# Antibody Fv against a ketosteroid isomerase-like protein from Pseudonocardiaceae

Target sequence: MTTTDTTPAARIIAALDALDVDRELIADGATAWHNFDDLDMALVDTFESVRTIRTKVPDFRFTDVRTTAPGDDGISVARYTFRGTLPDGGEVAAHACLVVHSDGGKVTRIEEYLDTAQLAPILALLA

Starting Fv, with heavy chain (HC) and light chain (LC) each numbered sequentially: VH: QITLKESGPTLVKPTQTLTLTCTFSGFSMKSFVVFLSWIRQPPGKALEWLASILLDGGNVNNPSLKSRLTVTKDTSKNQVVLTMTNMDPVDTATYYCARFSILAISSGHYGIWGQGTLVTVSS VL: DIQMTQSPSSLSTSVGDRVTITCRASQDVDYLPAWYQQKPGKAPKLLIYAADLLASGVASRFSGSGSGTDFTFTISSLQPEDVATYFCQQLLDRPPTFGQGTKLEIK

The predicted pose of the binder on its target:
Amino acid sequence: MTTTDTTPAARIIAALDALDVDRELIADGATAWHNFDDLDMALVDTFESVRTIRTKVPDFRFTDVRTTAPGDDGISVARYTFRGTLPDGGEVAAHACLVVHSDGGKVTRIEEYLDTAQLAPILALLA
Amino acid sequence: QITLKESGPTLVKPTQTLTLTCTFSGFSMKSFVVFLSWIRQPPGKALEWLASILLDGGNVNNPSLKSRLTVTKDTSKNQVVLTMTNMDPVDTATYYCARFSILAISSGHYGIWGQGTLVTVSS
Amino acid sequence: DIQMTQSPSSLSTSVGDRVTITCRASQDVDYLPAWYQQKPGKAPKLLIYAADLLASGVASRFSGSGSGTDFTFTISSLQPEDVATYFCQQLLDRPPTFGQGTKLEIK
Repeated sequence: MTTTDTTPAARIIAALDALDVDRELIADGATAWHNFDDLDMALVDTFESVRTIRTKVPDFRFTDVRTTAPGDDGISVARYTFRGTLPDGGEVAAHACLVVHSDGGKVTRIEEYLDTAQLAPILALLA
Repeated sequence: QITLKESGPTLVKPTQTLTLTCTFSGFSMKSFVVFLSWIRQPPGKALEWLASILLDGGNVNNPSLKSRLTVTKDTSKNQVVLTMTNMDPVDTATYYCARFSILAISSGHYGIWGQGTLVTVSS
Repeated sequence: DIQMTQSPSSLSTSVGDRVTITCRASQDVDYLPAWYQQKPGKAPKLLIYAADLLASGVASRFSGSGSGTDFTFTISSLQPEDVATYFCQQLLDRPPTFGQGTKLEIK
């Protein structure tokens, strides 16, 4: 049994990485939150963030994904590393953690914690 | 509630230096996914991006103006400051502070703007 | 710099009409352009991002389409409160550049 096939957290990371808005997985009205701006947004809009970054860093991706199974409260965790190659050939690695809320097999909310300083070289390309 | 407000002089003489302040509230500049930018609009003309500032103090300036622009921040006062040297009448414009966020309200776009302040450059 | 050229520069039409404004980029800007509404004396308001996605809280009569170099903004049924200047913006390359605007008026 692989961790990528069995957990809501693994499935939502795979969906984001594939830019596949999976309506069987993502509940209507699902929300996203990030520690760096403390704002709620529609979860599905986070797919556009990945797509936007890839206009400057085409190999931007989620790597080293490790997840937990949901507890009785429907909460699970993913840990992963964002990676990408800058136009000058430099490599970026940024570690992140995602708290995933699920209910009835659907993801209802994601909360992402990361150190934006590790992503800063990629984000500067978008400014 | 997120707010941005520009302040500074409304009249500047040619050759003088313009200093404008953007005071913000309702979000943190601790994040590299949120930028504040200065954008100007001459009367009846297109908007022109001037500069963006990252939380770590890194600047990206419009190349056509790069030697004239400095953007700094004071996080203790929730302020970003634009300094533009050697003002000329062609620099007469409304100057806006705007918030760019990749991951928040307007994925990768300027979703939040200040009211703007008109700066007239004349003798 | 990437130039964004809008057409038409001004447009006068009736309440209830369909409005179409186009924006052409001087080079491929992918699917990234945004559309803004600006009323006199006010700051721009984001309506459309990523060429065709509606910003939060924006009326469904507004829409966008296109990719590459040719982009279209549409108001399906013009309302009195839609009198404004509309403009596009590319975000692919620095400096991010704006179209010169289309002034929309009601006959």

All structures and effects on binding described here are computed, not measured.

## HC CDR3 and its neighbouring loops

The first mutant combines HC L103E, LC L92Q and LC R94V. Originally, HC L103 rests against target H34 and F36, LC L92 makes a backbone hydrogen bond to target K56, and LC R94 hydrogen-bonds to the backbone of target A124 and A127. Compared with the running best, here the starting design, the mutant shows a predicted loss of affinity. It has no reliable pose; placing a charge beside aromatic residues may contribute.

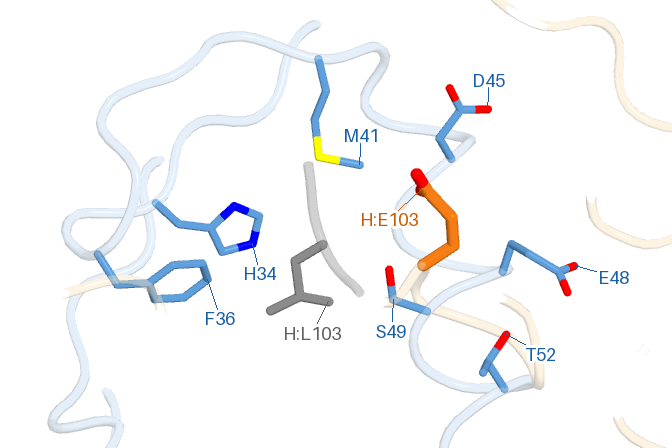
HC L103E overlaid on the earlier pose near target H34 and F36, with the old side chain gray, the new one orange and target residues blue. Each close-up shows one of several predicted models, with close polar atoms joined by dashes; the description keeps to bonds found in a majority of the models.

HC V34H, HC I102Y and LC L32T come next. HC V34 has no stable contact, HC I102 lies against target L123 and L126, and LC L32 meets target T52. The computed verdict is weakened binding. The complex cannot be placed confidently, though tyrosine may be too bulky beside the two leucines.

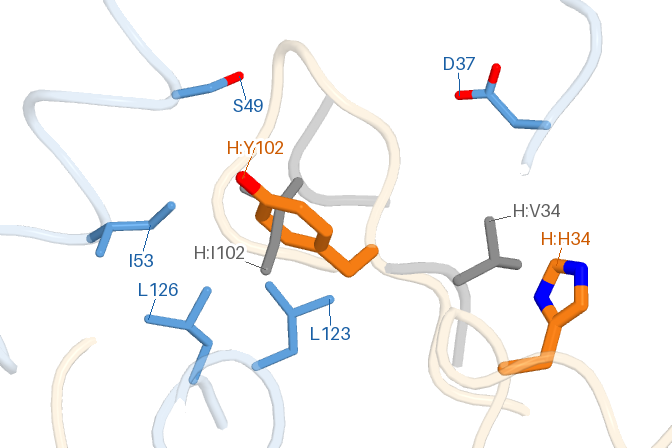
HC I102Y and V34H, with target I53, L123 and L126.

HC I102Y is then combined with HC S31R and S52Y. HC S31 touches target F36, while HC S52 has no lasting partner. One would expect this mutant to bind more weakly than the running best. Its pose is also uncertain. Suspicion falls on the shared HC I102Y, but neither mutant isolates it.

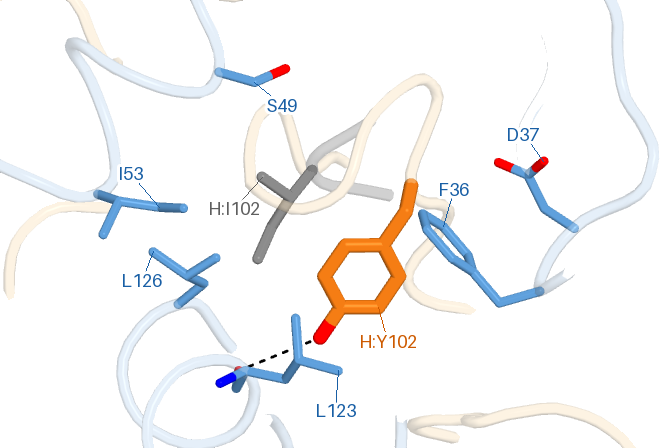
HC I102Y, with target F36, L123 and L126.

HC L54I and A104G change a CDR2 leucine without stable contacts and a CDR3 alanine that grazes target D37 and M41. The mutant is predicted to bind more strongly and becomes the running best. HC I54 gains no steady contact, while HC G104 brushes target H34, F36, D37, M41 and S49. Losing the methyl group may let the loop settle closer, although either substitution could be responsible.

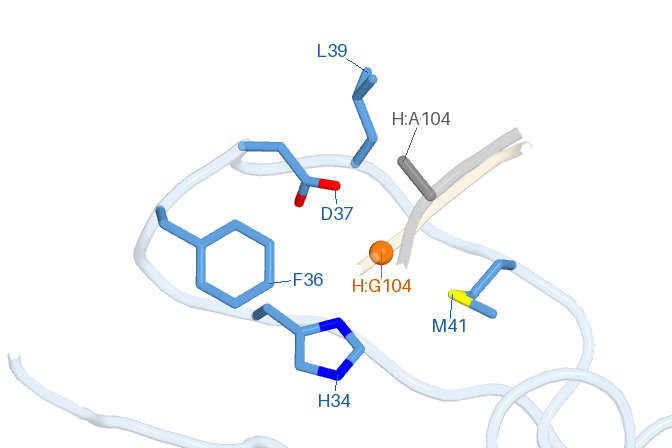
HC A104G, with target H34, F36, D37 and M41.

## CDR1 and CDR3 of both chains

HC V33I is paired with LC L32H. The valine sits against target F36, T116 and L123, and the leucine against target T52 and T55. Relative to the running best, modelled affinity falls. HC I33 keeps the same partners, whereas LC H32 holds none, suggesting that the more polar histidine suits this helix face poorly.

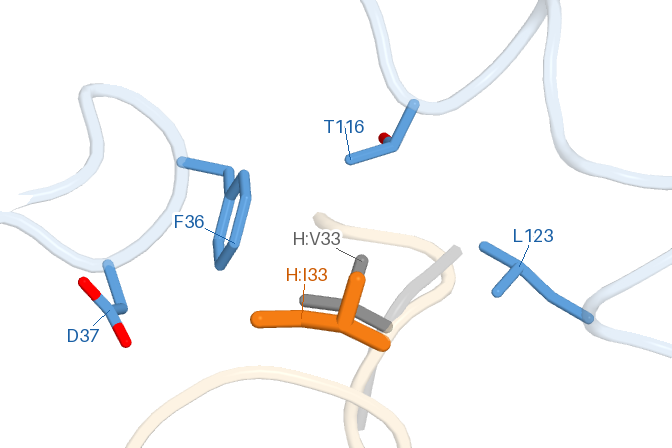
HC V33I, with target F36, T116 and L123.

HC S31W and LC R94W replace a serine that skims target F36 and T116 and the arginine bonded to the backbone of target A124 and A127. The prediction is greatly weakened binding, with no dependable pose. Tryptophan probably cannot match arginine's flexible reach toward carbonyls at a helix end, and it may also crowd HC position 31.

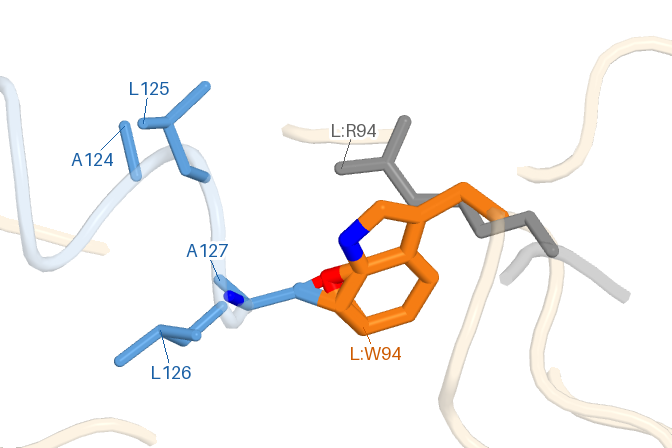
LC R94W, with target A124 through A127.

HC L103W alone enlarges a leucine that now contacts target F36 and L123. One would expect it to bind about as tightly as the running best, which stays in place. The tryptophan hydrogen-bonds to target H34 and E112 and nestles among target H34, F36, S49, I53, F60 and F82. There appears to be room for a large ring, but the contacts do not explain why filling it brings no gain.

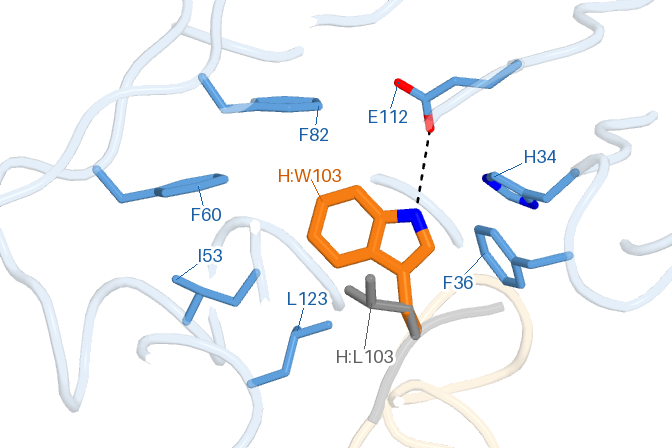
HC L103W, with target H34, F36, F60, F82 and E112.

## The LC along target R51 to K56

HC L55W and LC L92W replace two leucines, the first without a stable contact and the second bonded through its backbone to target K56. Stronger binding is predicted, and both substitutions are carried forward. LC W92 keeps that bond and adds packing against target T55, while HC S31 gains a backbone hydrogen bond to target T116. HC W55 finds no steady partner, so the broad LC ring is the likelier contributor, though it is not tested alone.

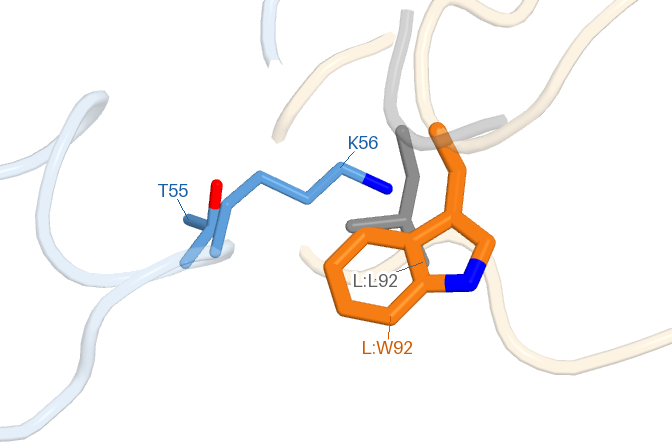
LC L92W, with target T55 and K56.

LC L32F changes only the leucine lying against target T55. Compared with the running best, this mutant gains predicted affinity and replaces it. The phenylalanine spans target R51, T52 and T55, and HC F35 now reaches target L126. Given the earlier threonine and histidine mutants, this helix face seems to prefer a broad, nonpolar side chain.

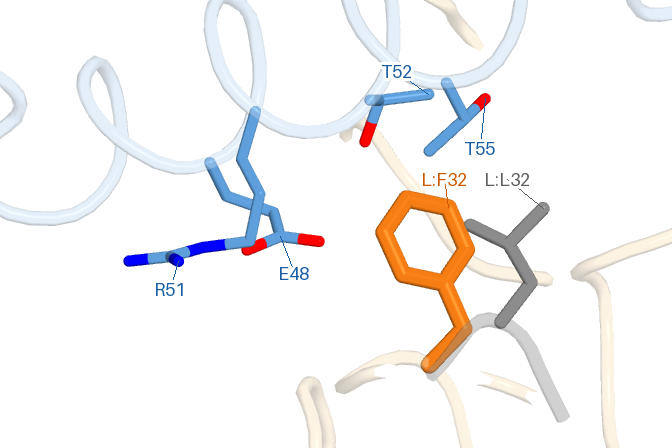
LC L32F, with target R51, T52 and T55.

## Around target F36 and D37

HC V33T and LC L53K alter a valine touching target F36 and T116 and a leucine currently without stable contacts. The computed call is much weaker binding, and no trustworthy pose emerges. Threonine keeps valine's shape but introduces a hydroxyl, which may be costly to bury against a phenyl ring.

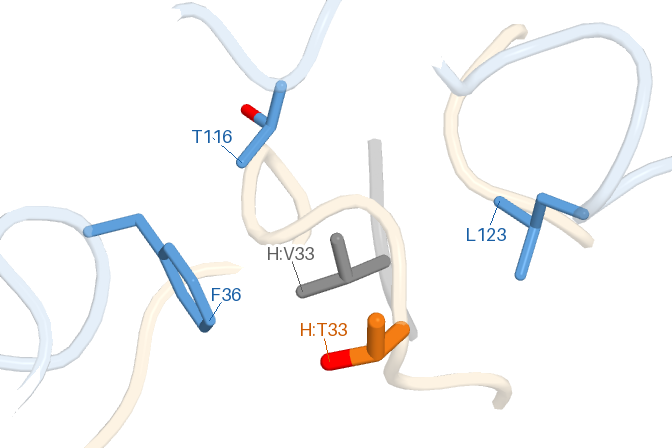
HC V33T overlaid on the earlier pose, with target F36, T116 and L123.

HC G104Y, HC I105H and LC R94M come together. HC G104 lightly touches target H34, F36, D37, M41 and S49. HC I105 contacts target L39 and makes a backbone hydrogen bond to target D37, while LC R94 bonds to the backbone of target A127. One would expect far weaker binding than the running best. Without a reliable pose, crowding in HC CDR3 and loss of the arginine's bond remain conjectures.

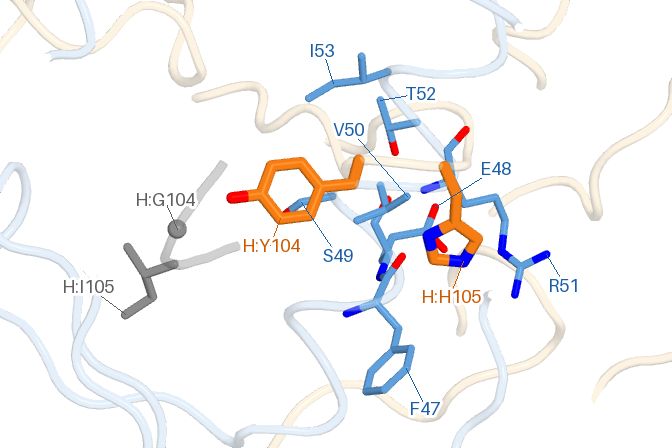
HC G104Y and I105H overlaid on the earlier pose, with target F47 through I53.

HC S31N is paired with HC G58E. The serine touches target F36 and makes a backbone hydrogen bond to target T116; the glycine has no steady partner. This mutant is predicted to bind more weakly. HC N31 keeps those contacts and adds a bond to the backbone of target F36. However, HC F35, HC I105 and LC Y49 lose interactions with target L126, D37 and E48, respectively, so the local gain may disturb the wider fit.

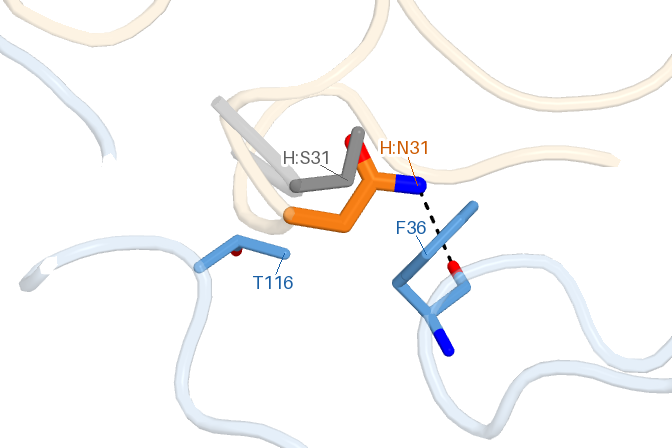
HC S31N, with target F36 and T116.

The same HC S31N next accompanies LC L53K, at the leucine lacking stable contacts. Against the running best, the mutant shows a computed loss of affinity. HC N31 again bonds to the backbone of target F36, and LC K53 lies against target E48. The HC F35 and LC Y49 contacts disappear again, as does the hydrogen bond from HC S107 to target S49. The repetition points toward the asparagine.

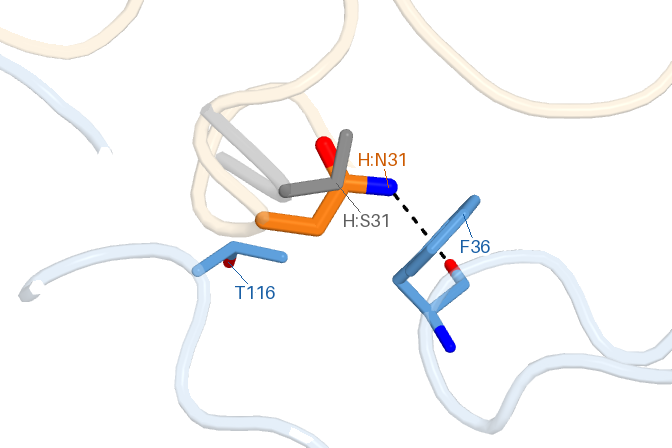
HC S31N, shown beside target F36 and T116.

## The interface rim

HC G58E, LC V29I and LC L53K all change residues without lasting target contacts. The prediction is improved binding, making this the running best. LC K53 only grazes target V21, and the other two still lack steady partners. Elsewhere, HC I102 gains a backbone hydrogen bond to target S49, HC L103 meets target L119, and LC R94 bonds to the backbone of target A124. The benefit looks indirect and cannot be assigned to one substitution, but it further implicates HC S31N in the preceding losses.

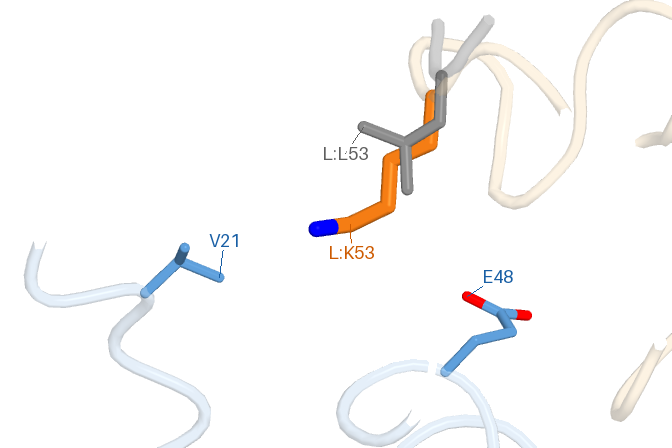
LC L53K, with target V21 and E48.

## Along HC CDR3 and nearby loops

HC F100R and LC D30S replace a phenylalanine that skims target T52 and an aspartate without stable contacts. One would expect this mutant to bind much more weakly. HC R100 hydrogen-bonds to the backbone of target L126, LC S30 brushes target R51, and HC L103 and LC A50 gain packing. Yet HC S52 loses target A127, and HC I54 loses the contacts it has by now formed with target L123 and A124. A charge at the loop's base may unsettle the fit against the target's last helix.

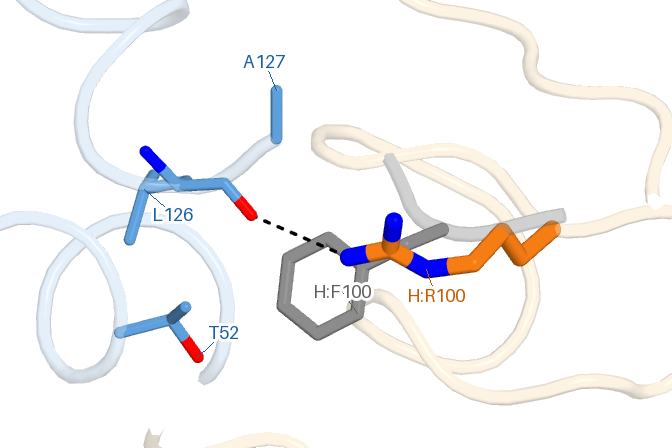
HC F100R, with target T52, L126 and A127.

HC S31N, F32A and S106E follow. HC S31 bonds through its backbone to target T116, HC F32 covers target T116, A117 and A120, and HC S106 has no steady partner. Far weaker binding is expected. HC N31 hydrogen-bonds to target F36 and T116, HC A32 no longer reaches target A117, and HC E106 remains unengaged. HC L103 and I105 gain packing, while HC I2, S52 and I54 lose some. Removing the aromatic cover from small helix residues plausibly adds to the asparagine's cost.

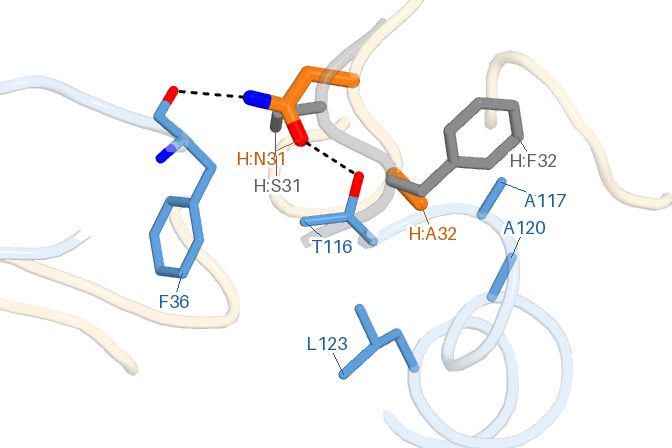
HC F32A and S31N, with target F36, T116, A117 and A120.

HC G104H and LC A50Y enlarge the glycine beside target F36, D37 and M41 and an alanine grazing target E48 and R51. Compared with the running best, predicted affinity drops. Both new rings contact target M41, and HC H104 makes backbone hydrogen bonds to target D37 and S49. The pose shifts, bringing HC W55 onto target A120, L123 and A124 while HC I2, I54 and I102 lose interactions. The added bulk probably forces a less favorable seating.

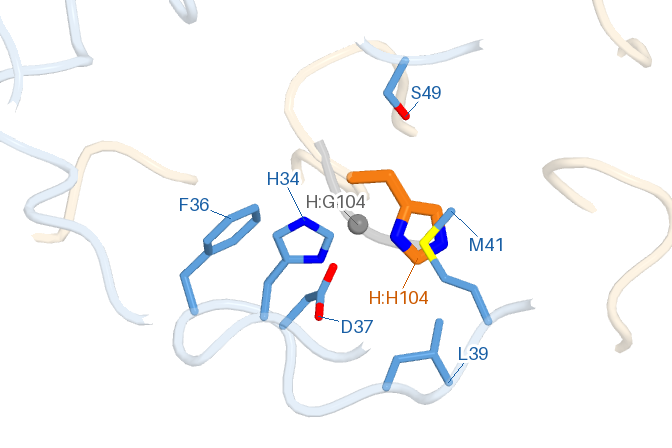
HC G104H, with target D37, M41 and S49.

## The whole interface

The overall best carries HC L54I, L55W, G58E and A104G with LC V29I, L32F, L53K and L92W. Its modelled interface is confident, and it is predicted to bind far better than the start.

Final sequence: VH: QITLKESGPTLVKPTQTLTLTCTFSGFSMKSFVVFLSWIRQPPGKALEWLASIIWDGENVNNPSLKSRLTVTKDTSKNQVVLTMTNMDPVDTATYYCARFSILGISSGHYGIWGQGTLVTVSS VL: DIQMTQSPSSLSTSVGDRVTITCRASQDIDYFPAWYQQKPGKAPKLLIYAADKLASGVASRFSGSGSGTDFTFTISSLQPEDVATYFCQQLWDRPPTFGQGTKLEIK

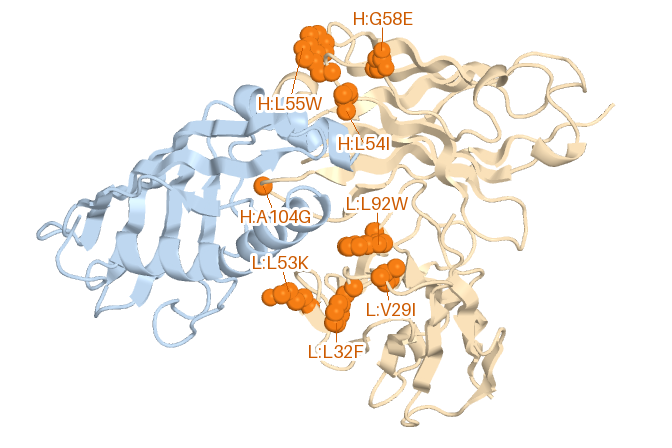
The final complex, with the target pale blue, the binder pale orange and side chains that differ from the start as orange spheres.

The predictions favor nonpolar coverage of target F36 and the T116 to L126 helix, supplied by aromatic HC F32 and F35 and aliphatic HC V33, I54, I102 and L103. Tryptophan is tolerated at HC 103, while small residues appear to suit HC 31 and 104. Near target T55, the predictions favor aromatics at LC 32 and 92, although LC F32 shows no steady contact in the final model.

Hydrogen bonds complete the interface: LC R94 reaches the target's C-terminal backbone, and LC Y31, LC Y49, HC S107 and HC H109 engage target D45 to T52.

The predictions disfavor polar replacements at HC 33, 100 and 103 or LC 32, added bulk at HC 31, 102 and 104, and removal of HC F32 or LC R94, though all of these warnings rest on combined substitutions. An extra hydrogen bond does not appear to pay when contacts elsewhere are lost.